# Fitting an antibody to ferrous iron transport protein A

The surface this antibody covers is built around a short helix and the loop that follows it, where aromatic and aliphatic side chains sit beside acidic and polar ones, with nearby strands forming the rim. It belongs to ferrous iron transport protein A from an Acholeplasmataceae bacterium, and the binder is an Fv, the paired variable domains of a heavy and a light chain. Nothing here has been tested at the bench: the structures and all effects on binding are a model's predictions.

Target sequence: MRRIVLPKDKKVEDCFYIENDKVITLNNLKKNQIAKVLKIDIPSSTLRRRLLDMGLTKNTEVMVVNVAPFGSPITIKLRDYQLSVRKKDLENVIVEVIS

Starting antibody: VH: QVQLVQSGAEVKKPGASVKVSCKASGYTSTKYSSSWVRQAPGQGLEWMGVIQRDGNILYAQKLQGRVTMTTDTSTSTAYMELRSLRSDDTAVYYCARNNGKRALVWGQGTTVTVSS VL: DIQMTQSPSSLSASVGDRVTITCRASEDVYKYFSWYQQKPGKAPKLLIYAAKNLATGVPSRFSGSGSGTDFTLTISSLQPEDFATYYCQQLLKRRTFGQGTKLEIK

Residues are numbered sequentially along each chain rather than by an antibody scheme. Each variant is made from, and compared with, the best design so far, called the baseline.

## Around the target's Glu19 and Asp21

Changing heavy Arg53 to Trp is predicted to be deleterious. In CDR-H2, the arginine lies against the target's Phe16 and Asp21, and its backbone hydrogen-bonds to Asp21. Tryptophan keeps only the packing against Asp21, while neighboring heavy Gln52 loses its bond to the backbone of target Asn20. Heavy Arg102 gains contact with target Asp14, but the bulky ring seems to unsettle more than that repays.

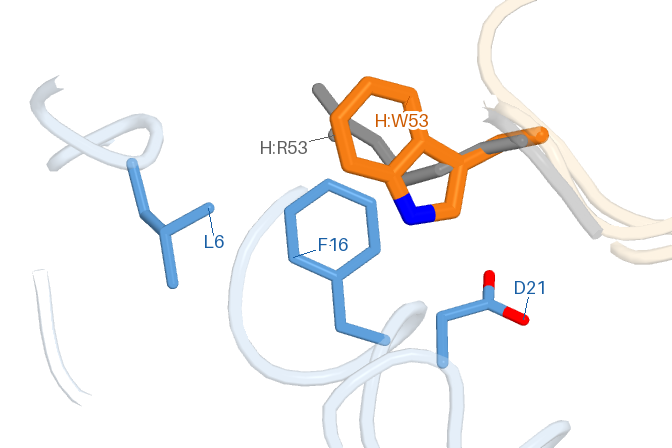
Heavy Arg53 to Trp near target Leu6, Phe16 and Asp21, with the old side chain in gray, the new one in orange and the target's residues in blue. In every panel, a dashed line is a polar contact in that particular model; the text goes by what most predictions agree on, which may be fewer bonds.

The next variant pairs light Leu91 to Phe with light Arg95 to Tyr, and is expected to be a much weaker binder. Both positions are in CDR-L3. Leu91 rests against the target's Glu19 and Asn20, with a backbone hydrogen bond to Asn20, and Arg95 bonds to the backbone of Glu19. With aromatic rings at both, the model cannot place the antibody reliably, and this variant alone cannot divide the blame.

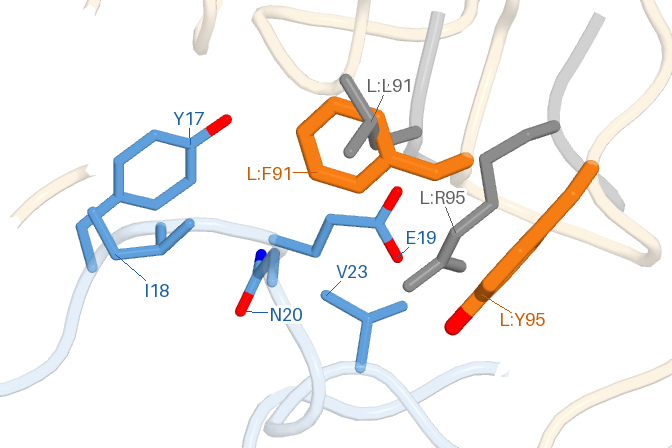
Light Leu91 to Phe and Arg95 to Tyr, with target Tyr17, Ile18, Glu19, Asn20 and Val23.

Light Arg95 to Glu is expected to reduce affinity sharply. No dependable binding geometry emerges, so the new contacts are unknown. The edit removes the side chain that bonds to the backbone of target Glu19 and puts a negative charge near that acidic residue; either could plausibly do the damage.

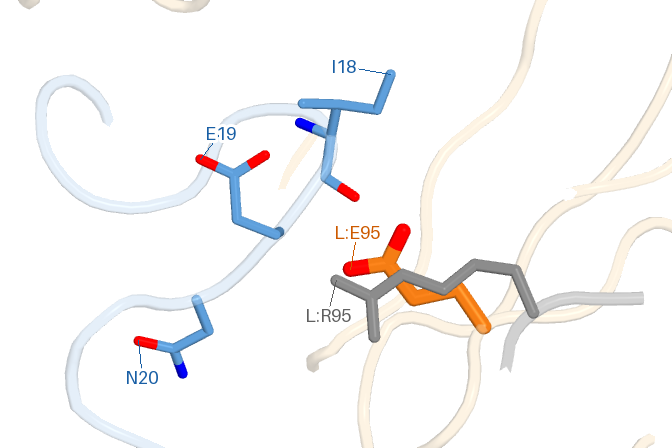
Light Arg95 to Glu beside target Ile18, Glu19 and Asn20.

With heavy Ser35 to Asn, the prediction is for weaker binding. This CDR-H1 serine hydrogen-bonds to target Glu19, whereas asparagine makes no consistent contact with the target. Heavy Asn98 and Arg102 pick up some packing, but contacts with the target's Phe16, Tyr17 and Asp21 fall away. Being polar is apparently not enough: the short hydroxyl may have just the right reach.

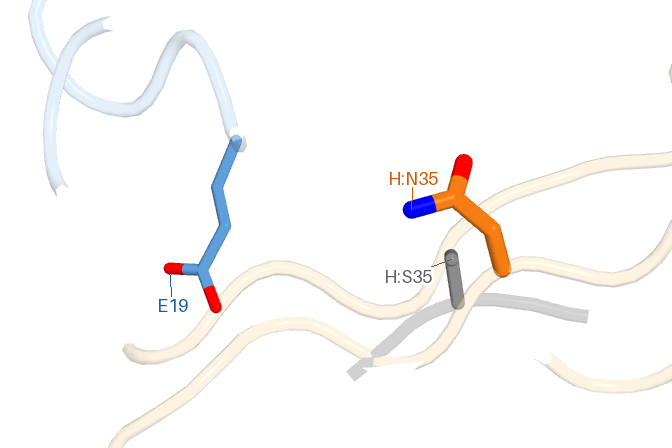
Heavy Ser35 to Asn next to target Glu19.

## The helix and the rim

Heavy Arg102 to Phe together with light Tyr49 to Pro is predicted to be strongly deleterious. Arg102, in CDR-H3, only brushes the target's Asp14, Cys15 and Ile18, while the framework residue Tyr49 lies against Asp14 and Ile18. The variant has no convincing docked arrangement. Proline removes a broad aromatic face and may distort the backbone, which makes it the likelier culprit, though neither edit is tested alone.

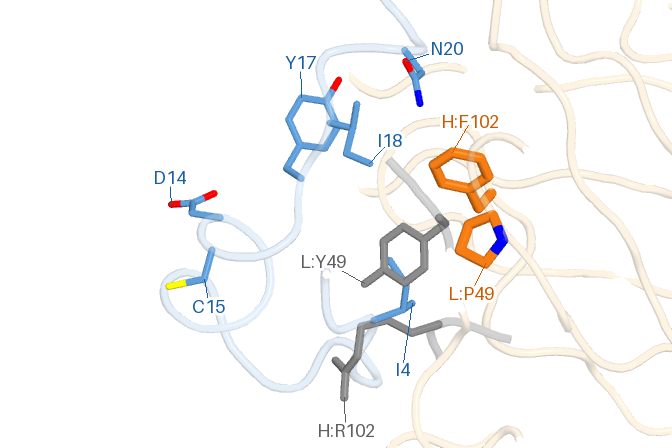
Light Tyr49 to Pro and heavy Arg102 to Phe, with target residues including Asp14, Cys15, Tyr17 and Ile18.

Light Leu91 to Phe, now by itself, is expected to give a far weaker binder. The leucine's contacts with target Glu19 and Asn20 give way to an uncertain placement of the whole antibody. This edit is therefore harmful even with light Arg95 intact, perhaps because a rigid ring cannot fit where the target's helix runs into its loop.

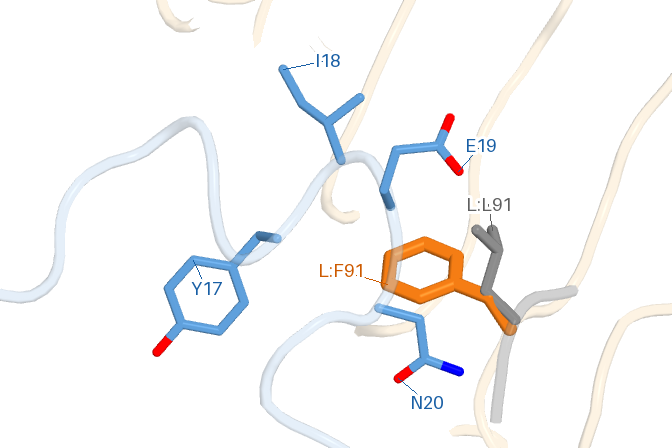
Light Leu91 to Phe beside target Tyr17, Ile18, Glu19 and Asn20.

Heavy Ser29 to Phe is predicted to be neutral. Although the position is in CDR-H1, neither side chain stays in touch with the target, so the added hydrophobic surface has no partner there. The baseline is unchanged.

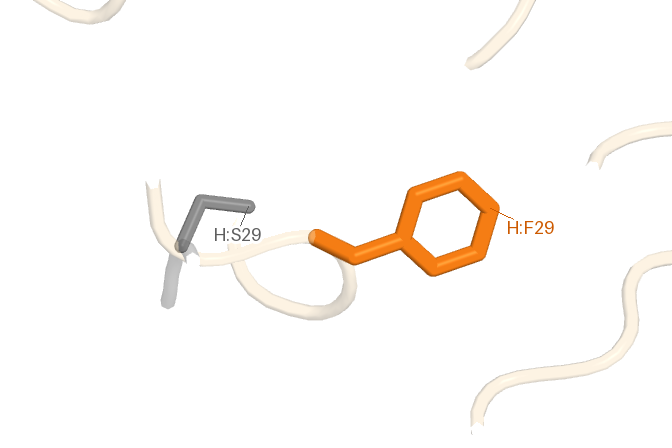
Heavy Ser29 to Phe, with no target residue close enough to be drawn.

Combining light Ala50 to Tyr with light Arg95 to Ser is expected to reduce affinity greatly. The small CDR-L2 alanine sits against target Tyr17, and the arginine supplies the bond to the Glu19 backbone. The model finds no trustworthy complex for the variant. Tyrosine could crowd Tyr17 and serine may be too short to replace arginine, but their effects cannot be separated.

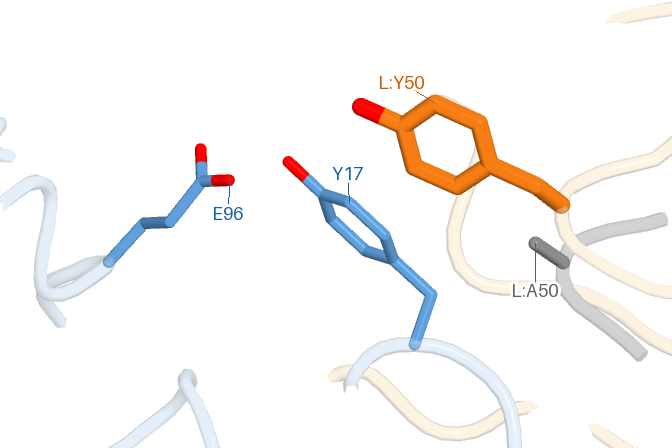
Light Ala50 to Tyr near target Tyr17 and Glu96.

Heavy Asn56 to His plus light Glu27 to Trp leaves predicted affinity about the same. In CDR-H2, histidine rests against target Asn28 just as asparagine does. In CDR-L1, tryptophan gives up the glutamate's salt bridge to target Lys39 and merely grazes it. Unless the edits offset each other, that peripheral charge pair contributes little. Neither edit is kept.

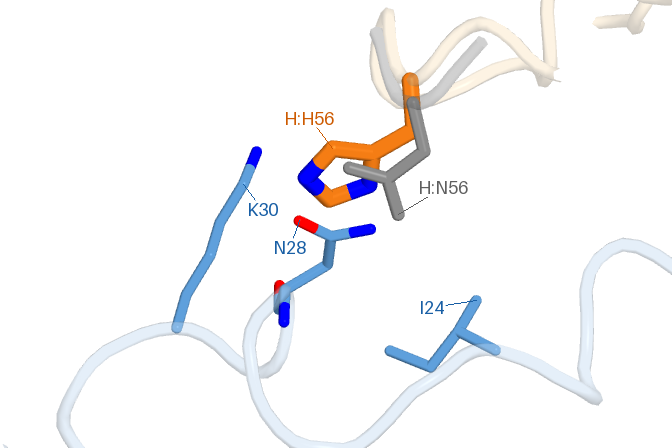
Heavy Asn56 to His near target Ile24, Asn28 and Lys30.

## Where CDR-H3 and CDR-L3 meet the target

The edit heavy Asn98 to Met is predicted to be deleterious. Asparagine, in CDR-H3, hydrogen-bonds to the backbone of target Cys15. Methionine cannot donate that bond and instead leans on Tyr17 and Glu19 as the antibody shifts position. Heavy Gln52 gains packing against target Asp21, but heavy Tyr32 and Arg53 both leave target Phe16, and Arg53 loses its backbone bond to Asp21. The asparagine seems to hold the interface in register.

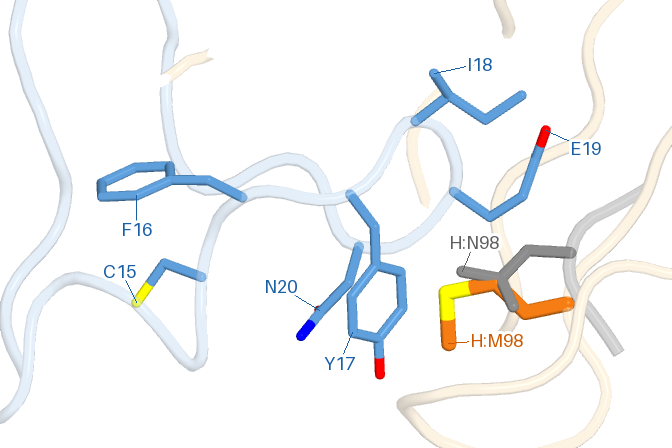
Heavy Asn98 to Met beside the target stretch from Cys15 to Asn20.

A variant carrying both heavy Asn98 to Met and heavy Arg102 to Tyr is also expected to be a weaker binder. The antibody again shifts, with methionine now against target Ile18 and tyrosine only skimming Tyr17, Ile18 and Glu19. Heavy Ser33 and Ser35 let go of Glu19, and heavy Tyr32 leaves Phe16. The new ring apparently does not make up for the missing bond to Cys15.

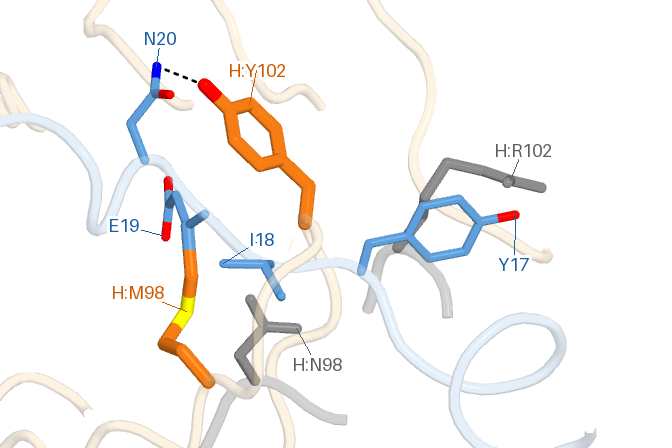
Heavy Asn98 to Met and Arg102 to Tyr near target Tyr17, Ile18, Glu19 and Asn20, with the old binder laid onto the new pose.

Light Leu91 to Gln is expected to enhance affinity. Glutamine keeps the leucine's packing against target Glu19 and Asn20 and its backbone bond to Asn20, and heavy Asn98 gains a hydrogen bond to the backbone of target Ile18. Since the position's own contacts are unchanged, the explanation is tentative: a flexible amide may suit these polar surroundings better than leucine, without the bulk of phenylalanine. This variant becomes the baseline.

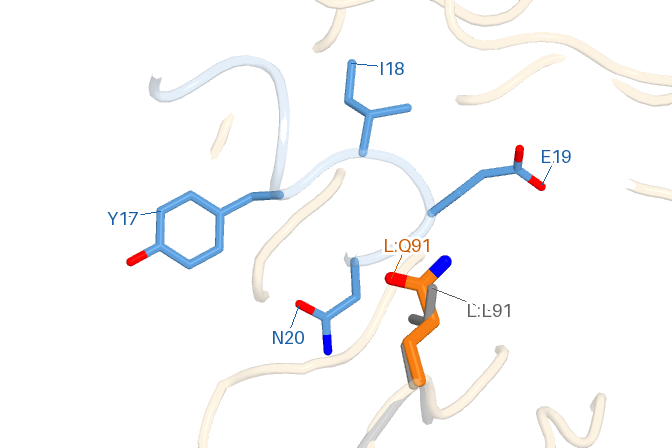
Light Leu91 to Gln among target Tyr17, Ile18, Glu19 and Asn20.

On that background, heavy Asn98 to Asp with heavy Ala103 to Leu is predicted to be severely deleterious. Asn98 now bonds to the backbone of both Cys15 and Ile18 on the target, while Ala103 makes only glancing contact with Ile18. The variant cannot be docked with any certainty. Aspartate lacks the amide's hydrogen-bond donor and brings negative charge near target Glu19, and leucine may crowd the loop; either could be responsible.

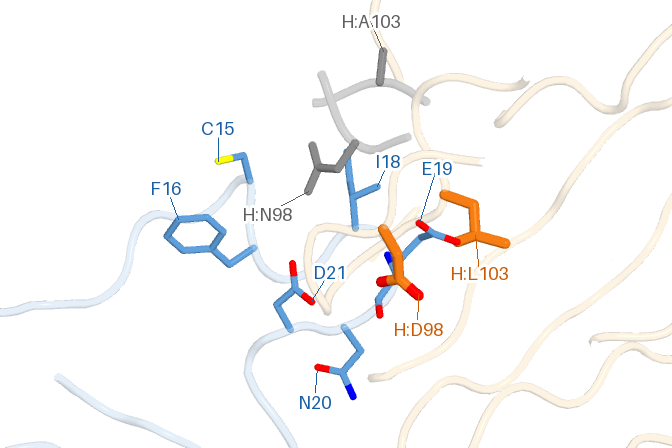
Heavy Asn98 to Asp and Ala103 to Leu, laid onto the earlier design's pose, with target residues including Cys15, Ile18 and Glu19.

For light Leu92 to Asn, a large drop in affinity is expected. In the baseline this CDR-L3 leucine only lightly contacts the target's Asn20, Val23, Leu38 and Ile94, yet without it the predicted complex becomes unreliable. Such faint contacts do not explain the size of the effect, though a polar amide may be a poor neighbor for this mostly hydrophobic patch.

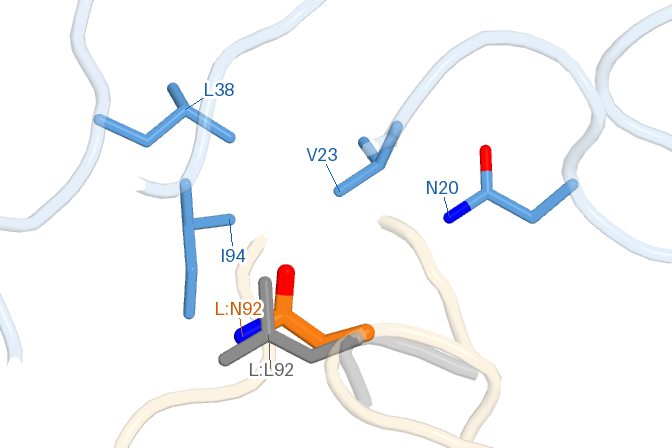
Light Leu92 to Asn, laid onto the earlier design's pose, near target Asn20, Val23, Leu38 and Ile94.

## From the target's strands to Phe16

Light Tyr32 to Val and light Lys93 to Trp together make for a weaker predicted binder. The CDR-L1 tyrosine spans the target's Tyr17, Asn20, Val23 and Leu38 and hydrogen-bonds to Glu96; valine reaches only Asn20. In CDR-L3, tryptophan keeps the contact with target Ile94, adds Thr25 and removes a like-charge approach to Lys39, but trades a salt bridge with Asp41 for a hydrogen bond.

Elsewhere, light Leu92 gains packing with target Leu38 and light Arg95 a salt bridge with Glu19, while heavy-chain contacts with Phe16, Asn20 and Asp21 are lost. Removing the tyrosine looks the costlier edit, but it is not isolated.

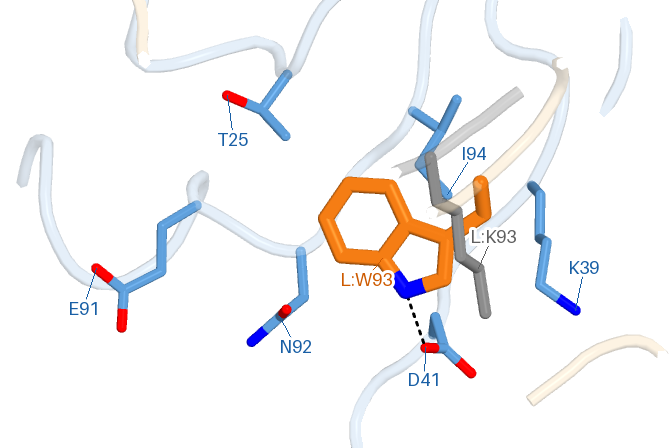
Light Lys93 to Trp, with target residues including Thr25, Lys39, Asp41 and Ile94.

Heavy Gly100 to Phe is expected to reduce affinity. The CDR-H3 glycine scarcely reaches target Cys15, whereas phenylalanine lies against both Cys15 and Phe16. However, heavy Tyr32 loses Phe16 and light Lys31 loses its hydrogen bond to target Tyr17. The bond to the Ile18 backbone passes from heavy Asn98 to light Gln91, and light Leu92 settles against target Ile94. The ring seems to displace an existing contact as it makes its own, and the loop may also miss glycine's flexibility.

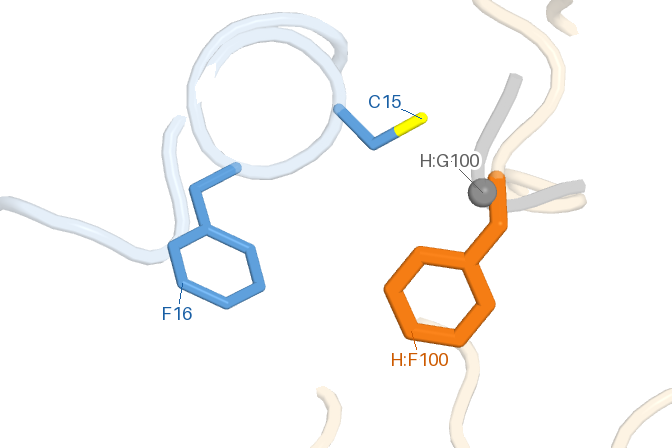
Heavy Gly100 to Phe beside target Cys15 and Phe16.

Heavy Arg53 to Gly with heavy Asp54 to Asn is predicted to be beneficial. Glycine gives up the packing against target Phe16 and Asp21 but, unlike tryptophan, preserves the backbone bond to Asp21. Its CDR-H2 neighbor exchanges a hydrogen bond to target Gln33 for fleeting contact with Ile24, Asn28 and Lys30. Light Gln91 takes over the Ile18 backbone bond from heavy Asn98, while target Tyr17 loses a hydrogen bond from light Lys31 and packing from light Ala50.

These contacts do not account for the gain. The loop may sit more comfortably with less bulk, but neither edit can be credited alone. Both are carried forward.

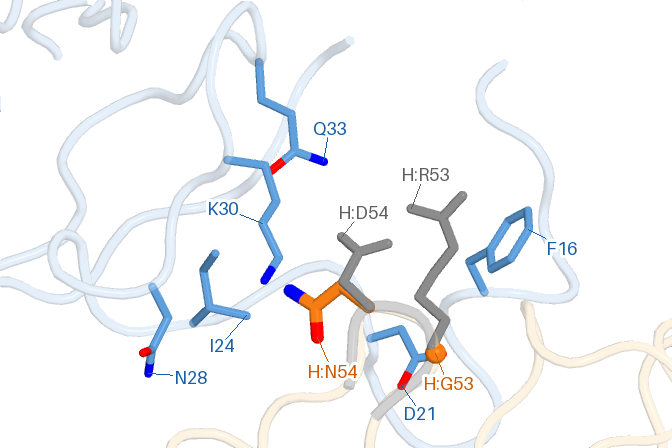
Heavy Arg53 to Gly and Asp54 to Asn, with target Phe16, Asp21, Ile24, Asn28, Lys30 and Gln33.

## The whole interface

The best design carries light Leu91 to Gln, heavy Arg53 to Gly and heavy Asp54 to Asn. It is predicted to be a much stronger binder than the starting antibody, with moderate confidence in the modelled interface.

Final antibody: VH: QVQLVQSGAEVKKPGASVKVSCKASGYTSTKYSSSWVRQAPGQGLEWMGVIQGNGNILYAQKLQGRVTMTTDTSTSTAYMELRSLRSDDTAVYYCARNNGKRALVWGQGTTVTVSS VL: DIQMTQSPSSLSASVGDRVTITCRASEDVYKYFSWYQQKPGKAPKLLIYAAKNLATGVPSRFSGSGSGTDFTLTISSLQPEDFATYYCQQQLKRRTFGQGTKLEIK

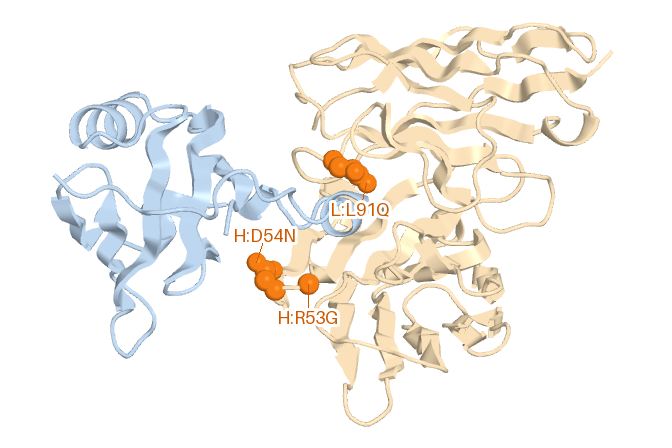
The final complex, with the target in pale blue, the binder in pale orange and the side chains that differ from the start as orange spheres.

The predictions favor a binder that meets the target's Cys15 to Asp21 stretch with well-placed hydrogen bonds, many of them to its backbone. That means a short hydroxyl at heavy 35 for Glu19, an amide at heavy 98 for Cys15, a flexible amide at light 91 for Ile18 and Asn20, and arginine at light 95. At heavy 53, the backbone bond to Asp21 appears to matter more than side-chain packing, and glycine paired with Asn54 is favored.

Around this polar center, the favored design keeps tyrosines at heavy 32, light 32 and light 49 against the target's helix, and leucine at light 92 near its hydrophobic strand residues. Heavy 29, heavy 56 and light 27 appear tolerant, though the edits tried there bring no predicted gain. The predictions argue against large rings at light 91, heavy 53 or heavy 100, against new negative charge near target Glu19, and against trading the central hydrogen bonds for hydrophobic contact.